The target was a DUF538 domain-containing protein from the Pentapetalae, a group of flowering plants, and the sequence may cover just one domain. The site was a patch of strands and their connecting loops, faced by a three-helix minibinder of 66 residues. All the structures and binding effects here were predicted by computer, and none was measured.

Target: MSAVTEEIKASATEVYHGNEMCQIKSKFILREMGLPNGLLPLKDMEECGYVKETGFVWLKQKKRTDHTFQKIGKLTSYANEVTAVIEKGKIKKLTGVKTKELLFWIKLSDIYVDDPPTGKITFKTPTGLYRTFPTSAFEIEGCEEPSGQVKEV

Starting binder: QDFYSKDDILRFLRGLKKEAKYDPDIEVDEGGYDEAVKILRKALSPEAYKIAIKLIKEIIKLAKKQ

Predicted structure:
């Protein structure tokens, strides 16, 4: 059954309905936490929410979708319900996301960038398998490397 | 861009076998076996390939015990 109860929805700081708002708000929350905005490319979202006090987030789409991150050639799947705890530079307790390695669909539990940023993002399974990729592989439109621009330390 | 090297591949498969023992809820695309073989033959020495195929078969067996 859904991990998002009416009690959770009642405690949520933000709840949005409809794909347009969910796309805008999910990308905003990711960027606000220092994560690439294309990390959770769900389609036809029906609902999303955020509980600021705990960092709990959820995203609901109509059905499971697959997404290929073209820069790294990785096929990833997103369930109809994706949940996580988000904090600065990190997603924890992730559910509903798998990546394909060879013939296996591997559940992901954590995603994080370094502090300070190194341009790398790491994906981790519940038992500690991990892969590291360029963060730029997960940015949407206009997320090119800043040329000649110095980021605040 | 191919992120598979022989050291990465075998380390990954050994780790995945360990994960399959812990949580056998690993979804296996059995129709992808032939493509996996093709990738591994291209990326690995004959000795590493033999090990990789053995590990894959063990992981599939662990996943199916569920």
């Amino acid at each position: 059954m859904s991990a998002v109860t009416e009690e959770i929805k009642a405690s949520a700081t933000e709840v949005y309905h409809g794909n347009e708002m969910c796309q805008i708000k999910s990308k905003f929350i990711l960027r606000e936490m220092g994560l690439p905005n294309g990390l959770l490319p769900l389609k036809d979202m029906e609902e999303c929410g955020y509980v600021k006090e705990t960092g709990f987030v959820w995203l609901k789409q109509k059905k499971r979708t697959d997404h290929t991150f073209q820069k790294i050639g990785k096929l990833t799947s997103y369930a109809n319900e994706v949940t996580a705890v988000i904090e600065k530079g990190k997603i924890k307790k992730l559910t509903g996301v798998k990546t394909k390695e060879l013939l296996f669909w591997i559940k992901l539990s954590d995603i994080y960038v370094d502090d300070p940023p190194t341009g790398k993002i790491t994906f981790k399974t519940p038992t500690g398998l991990y892969r590291t990729f360029p963060t730029s592989a997960f940015e949407i439109e206009g997320c090119e490397e800043p040329s000649g621009q110095v980021k605040e330390v | 861009q191919d992120f598979y090297s022989k050291d990465d591949i075998l380390r990954f498969l050994r780790g995945l076998k360990k994960e399959a023992k812990y949580d056998p809820d690993i979804e296996v695309d059995e129709g992808g076996y032939d493509e996996a073989v093709k990738i591994l033959r291209k990326a690995l020495s004959p000795e590493a390939y033999k090990i990789a195929i053995k590990l894959i078969k063990e992981i599939i067996k662990l996943a199916k015990k569920q």

At the outset, the binder's helices surrounded the target's Leu102, Leu103 and Phe104, while an acidic binder loop ran alongside the target's Trp105 and nearby lysines. Below, residues numbered 98 and up belong to the target, as does Arg64; the rest are the binder's.

The E27F, Y33V and A36W form of the binder, our first step, was predicted to grip the target far less tightly. Phe27 kept the backbone hydrogen bond to Trp105 but could not replace the glutamate's salt bridges to Arg64 and Lys98. Val33 only grazed Leu103, where tyrosine had rested against it. Trp36 reached both Leu102 and Leu103, apparently without making up the difference.

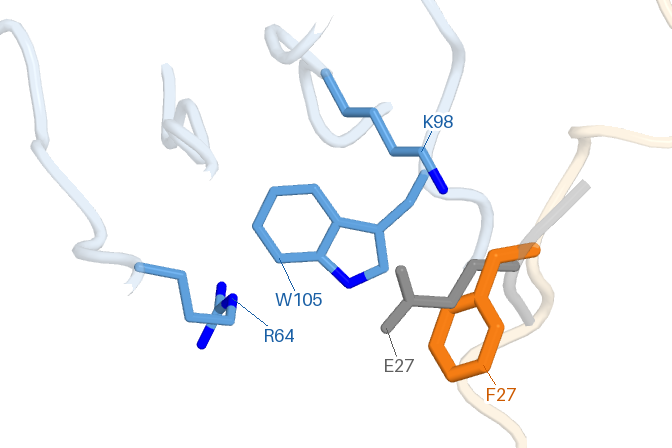
E27F near the target's Arg64, Lys98 and Trp105, with the old side chain gray, the new one orange and target residues blue. These views use one predicted model apiece and draw its polar contacts as dashes; the description keeps to bonds found in a majority of the models.

The way I see it, Y4D, I9F and I26V together were a predicted gain for binding, and they gave us a new working design. Position 4 surrendered its hydrogen bonds to Glu101 and Leu102, and Val26 drew back from Phe104. But Phe9 reached Leu102, which isoleucine had not held. That added hydrophobic cover may have helped, though no swap was tested alone.

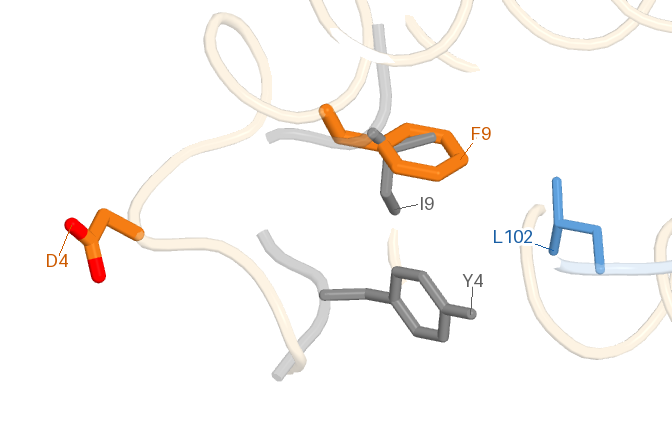
Y4D and I9F near the target's Leu102, with the old binder laid onto the new pose.

Following G32F and I59V, the binder was modelled to bind much more weakly. Phe32 lay against Leu102 and Leu103, and Val59 still met Phe104, but Phe9 lost Leu102. Perhaps a ring in place of glycine crowded that corner.

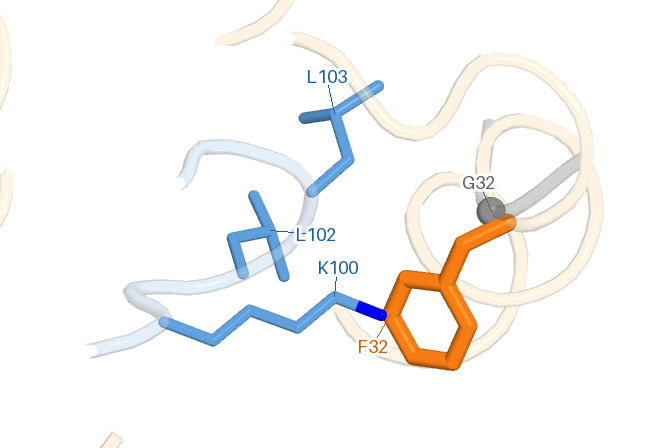
G32F beside the target's Lys100, Leu102 and Leu103.

Next came F9L and L13P: predicted binding deteriorated sharply versus the working design. Phe9 had covered Leu102, with Leu13 at its fringe, and now the binder could not be placed reliably at all. Proline lacks the backbone hydrogen that a helix needs, so I suspect damage to the first helix.

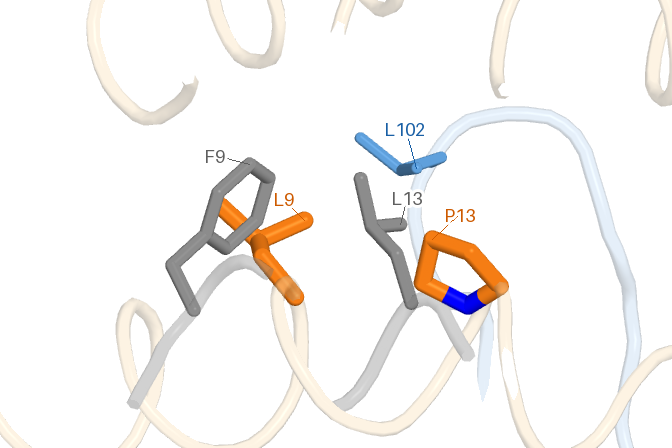
F9L and L13P with the target's Leu102.

The L13W and I60V form was expected to hold the target far less tightly. Trp13 spread across Glu101, Leu102 and Phe104, yet Phe9 again lost Leu102, and the shorter Val60 let go of Leu103. The large ring may have displaced a useful neighbour.

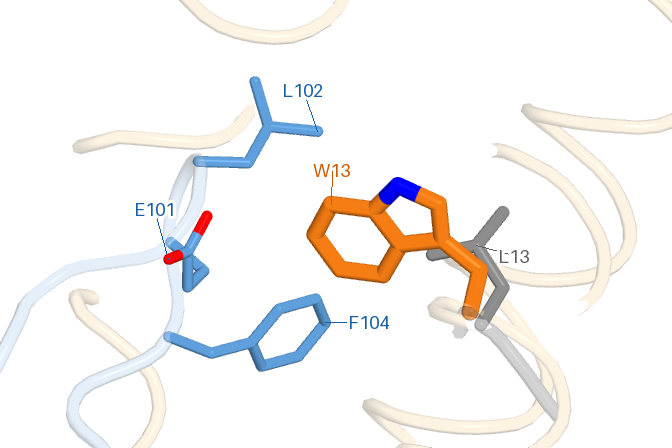
L13W among the target's Glu101, Leu102 and Phe104.

I read F3E, Y22W, E27L and Y33M as a large predicted loss. Position 3 left Arg131, position 22 left Thr127, and Leu27 had no charge to offer Lys98. Met33 stayed on Leu103, but with several contacts gone at once, the blame could not be assigned.

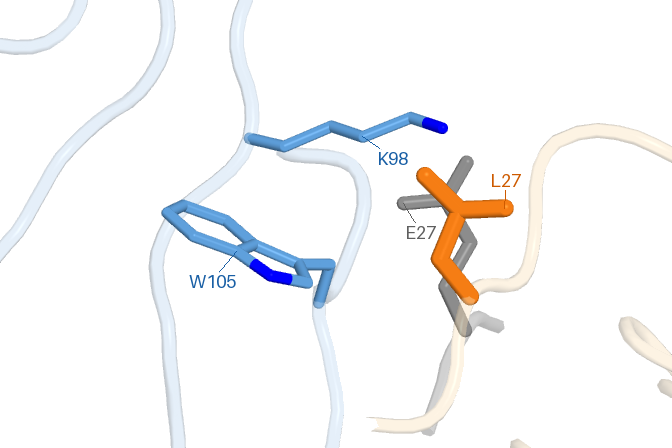
E27L next to the target's Lys98 and Trp105.

After Q1N and V28A, the binder was predicted to bind more strongly, and this became the working design. Neither residue at position 1 engaged the target steadily. Ala28 kept Phe104 and gave up the valine's contact with Leu103. A smaller side chain might have let the loop settle, but the contacts did not explain the gain.

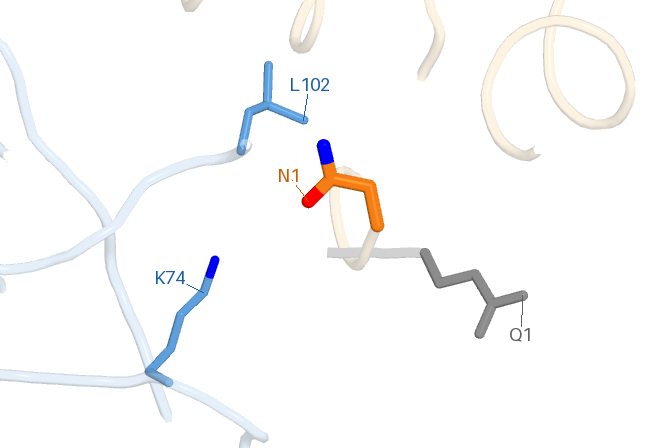
Q1N, shown with the target's Lys74 and Leu102.

Then A28V and K50E: computed binding fell below that of the working design. Valine regained Leu103, but elsewhere Tyr22 lost Pro126 and Asp23 lost its salt bridge to Lys107. Position 50 stayed clear of the target. This fitted a preference for alanine at 28, although the charge reversal could also have mattered.

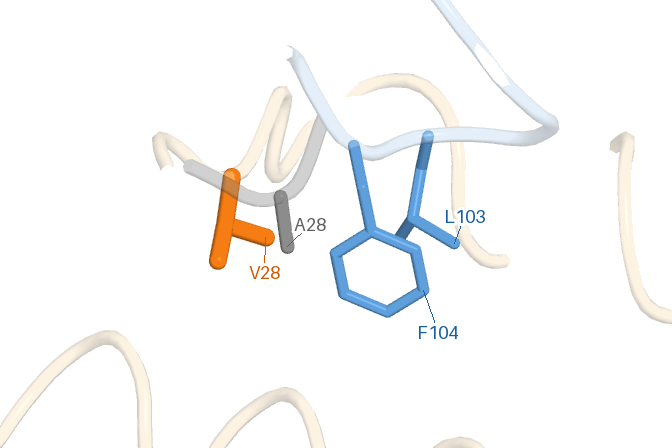
A28V against the target's Leu103 and Phe104.

The F3W, E19Y, Y22L and D25F form had a much looser predicted grip. Trp3 stayed on Arg131, but Tyr19 lost the glutamate's hydrogen bonds to Thr125 and Thr127, and Leu22 fell away. Phe25 lay over Ile106, Lys107 and Thr127, while both Asp23's and Asp25's salt bridges to Lys107 disappeared. Rings seemed a poor exchange for acids at this polar edge.

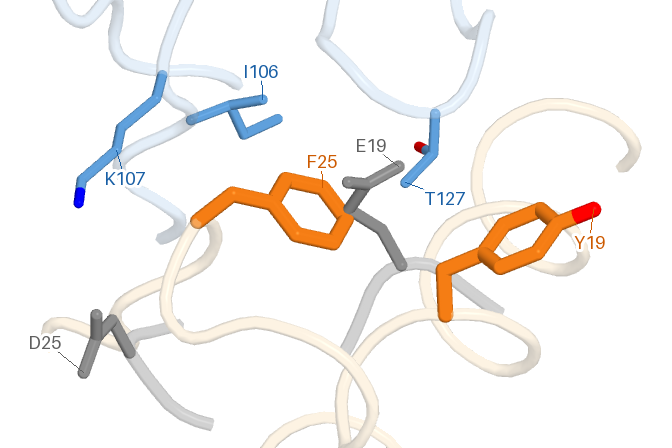
D25F and E19Y near the target's Ile106, Lys107 and Thr127, with the old binder laid onto the new pose.

To my eye, D29H and Y33L were a loss for modelled binding. His29 preserved the backbone hydrogen bond to Leu103 but lost the salt bridge to Lys100, as one would expect of a mostly neutral side chain. Leu33 only skimmed Leu103, covering less than tyrosine had.

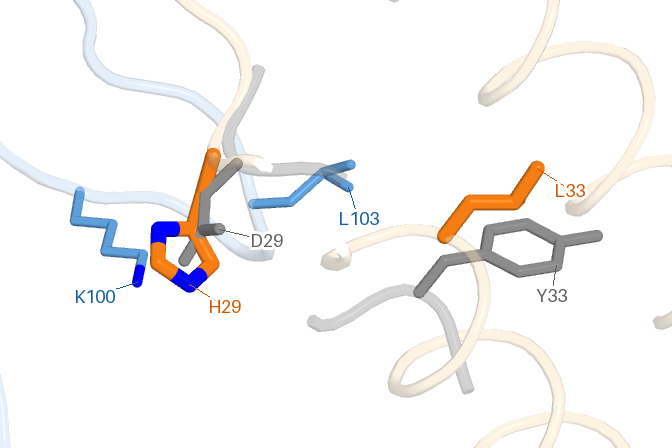
D29H and Y33L beside the target's Lys100 and Leu103.

Following G32A, A36V, I39R and I59T, predicted binding was stronger, and all four swaps entered the working design. Val36 nestled against Leu102 and Leu103, which alanine had not been holding. Ala32 brushed Lys100 and Leu103, Arg39 brushed Leu102, and Thr59 kept Phe104. Modest growth on the second helix plausibly filled space without crowding, though the credit belonged to the set.

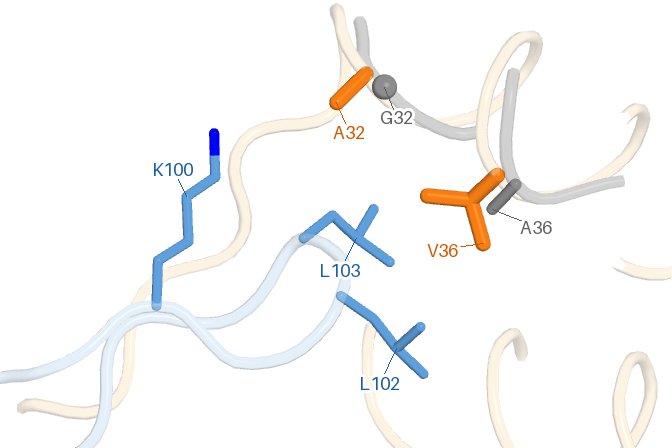
A36V and G32A around the target's Lys100, Leu102 and Leu103.

F12L, L13Y, L16P and D29N came next: expected binding deteriorated steeply, and no dependable arrangement of the complex emerged. Phe12 and Leu16 had together covered Glu101, Ile106, Leu129 and Arg131, and Asp29 had paired with Lys100. Another proline inside the first helix was my main suspect.

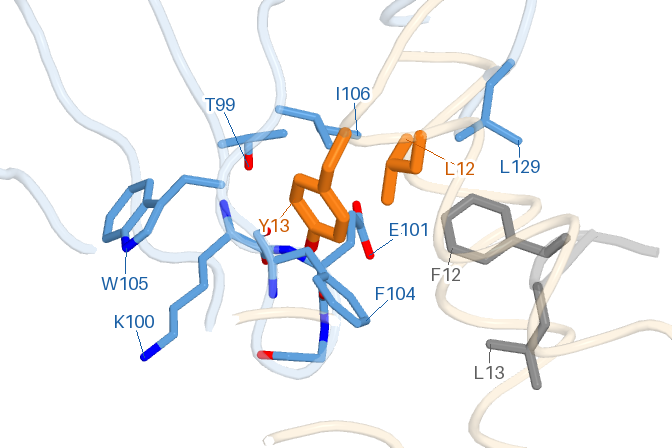
F12L and L13Y, with the variant laid onto the earlier design's pose, near target residues including Glu101, Leu102, Phe104 and Leu129.

The F3W, G15Y and D29N form was computed to grip far less tightly. Tyr15 gained a firmer contact with Leu129, but Leu16 lost that residue, and Trp3 hardly reached Arg131. Asn29 kept the backbone bond to Leu103 and lost Lys100, while Asp23's bridge to Lys107 also broke. Asparagine is shaped much like aspartate, which suggested that the charge at 29 mattered.

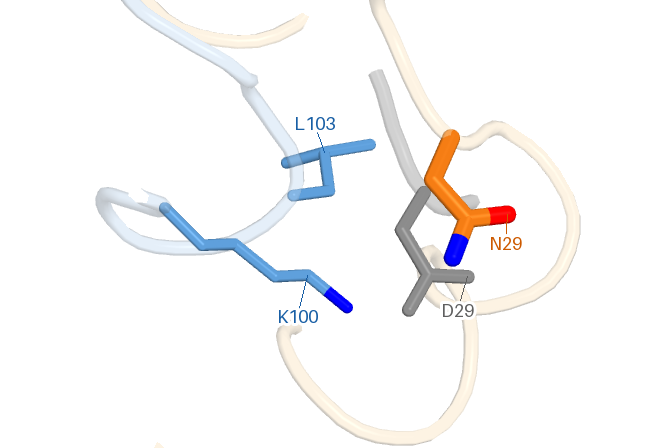
D29N by the target's Lys100 and Leu103.

As I see it, E19I, R39H and I60F were a predicted setback. Ile19 touched everything the glutamate had, plus Leu129, but could not hydrogen-bond to Thr125 or Thr127. His39 left Leu102, Phe60 kept Leu103 and Phe104, and Asp23 again lost its bridge. The threonine hydroxyls probably preferred a polar partner.

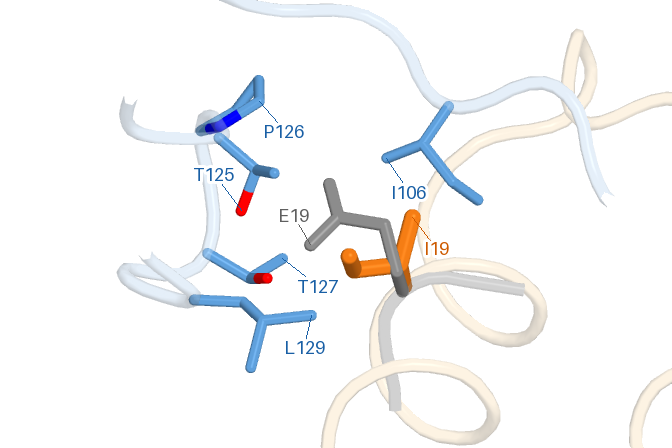
E19I among the target's Ile106, Thr125, Pro126, Thr127 and Leu129.

With E19H, V26A and V36I, the binder was modelled to bind more weakly. His19 traded the threonine hydrogen bonds for one to the backbone of Lys107, so polarity alone did not reproduce the glutamate's role. Ala26 no longer reached Ile106, and Asp25 lost its salt bridge. Ile36 kept the valine's contacts with both leucines.

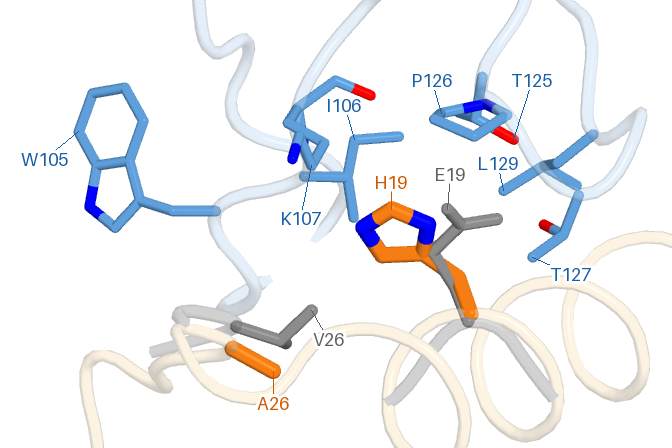
E19H and V26A near the target's Ile106, Lys107, Thr125 and Thr127.

Then N1E, F9V, Y22W and V26I: predicted binding dropped far below the working design's. Glu1 made only glancing contacts, while Val9 lost Leu102, Trp22 lost Thr127, and Ile26 left Ile106 to skim Trp105. Valine was presumably too short to stand in for the ring at 9.

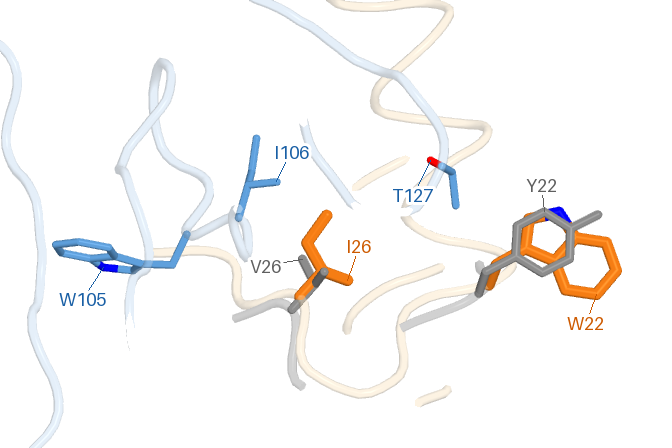
V26I and Y22W with the target's Trp105, Ile106 and Thr127.

The F9P, F12W, L16F and I56M form was expected to grip much less tightly. Trp12 added Thr125, and Phe16 traded Leu129 for Leu102 and Phe104. However, Pro9 and Met56 both left Leu102, Phe3 left Arg131, and both salt bridges to Lys107 vanished. The larger rings, or the proline, may have shifted the first helix.

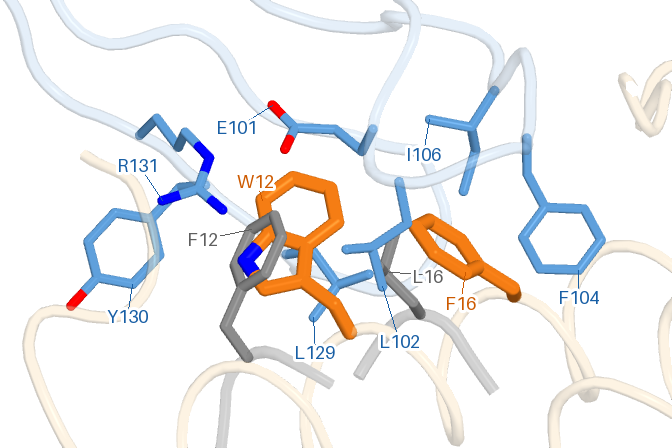
L16F and F12W among target residues including Glu101, Leu102, Phe104, Ile106, Leu129 and Arg131.

The way I see it, Y22K and E27T were close to a non-event for predicted binding, and the working design stayed as it was. Lys22 rested on Thr127 as tyrosine had. Glu27 by then held only its backbone hydrogen bond to Trp105, which threonine could supply equally well.

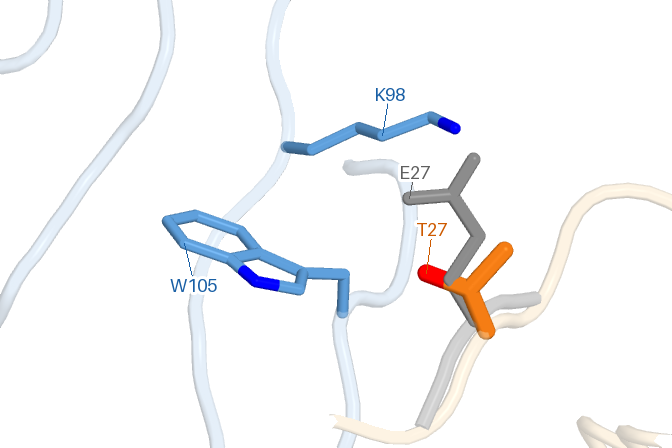
E27T alongside the target's Lys98 and Trp105.

The best design overall therefore carried Q1N, Y4D, I9F, I26V, V28A, G32A, A36V, I39R and I59T. It was predicted to bind far better than the start, with a confidently modelled interface.

Final binder: NDFDSKDDFLRFLRGLKKEAKYDPDVEADEGAYDEVVKRLRKALSPEAYKIAIKLIKETIKLAKKQ

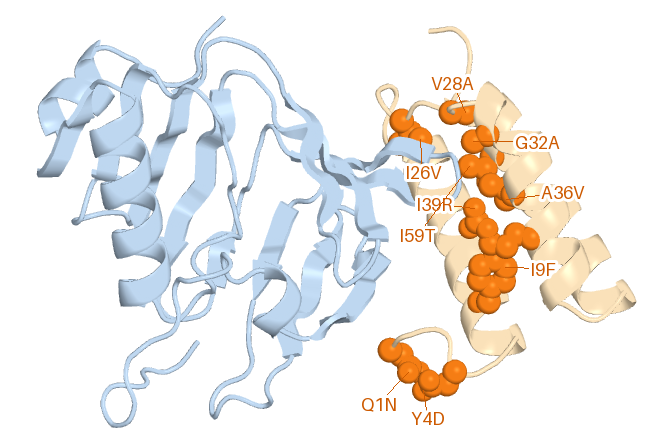
The whole final complex, with the target pale blue, the binder pale orange and side chains that differ from the start as orange spheres.

So what did this target want? Most swaps came in groups, so these were inferences, but the predictions favored a close-fitting, largely hydrophobic cradle for the target's Leu102, Leu103 and Phe104. The binder built it from rings at 9 and 33, small residues at 28 and 32, valine at 36, isoleucines at 56 and 60, and threonine at 59. Next door, its Phe3, Phe12, Leu16 and Val26 covered the surface running from the target's Arg131 to Ile106.

Around that core, the predictions favored acids on the binder: Glu19 for the hydroxyls of Thr125 and Thr127, Asp23 and Asp25 for Lys107, and Asp29 for Lys100. Backbone hydrogen bonds from positions 27 and 29 tied the loop to Trp105 and Leu103, and positions 22 and 27 tolerated lysine and threonine. The predictions went against designs that put proline in the first helix, removed the acids at 19, 25 or 29, or added bulky rings at 13, 32 or 36, even when those rings touched more of the target.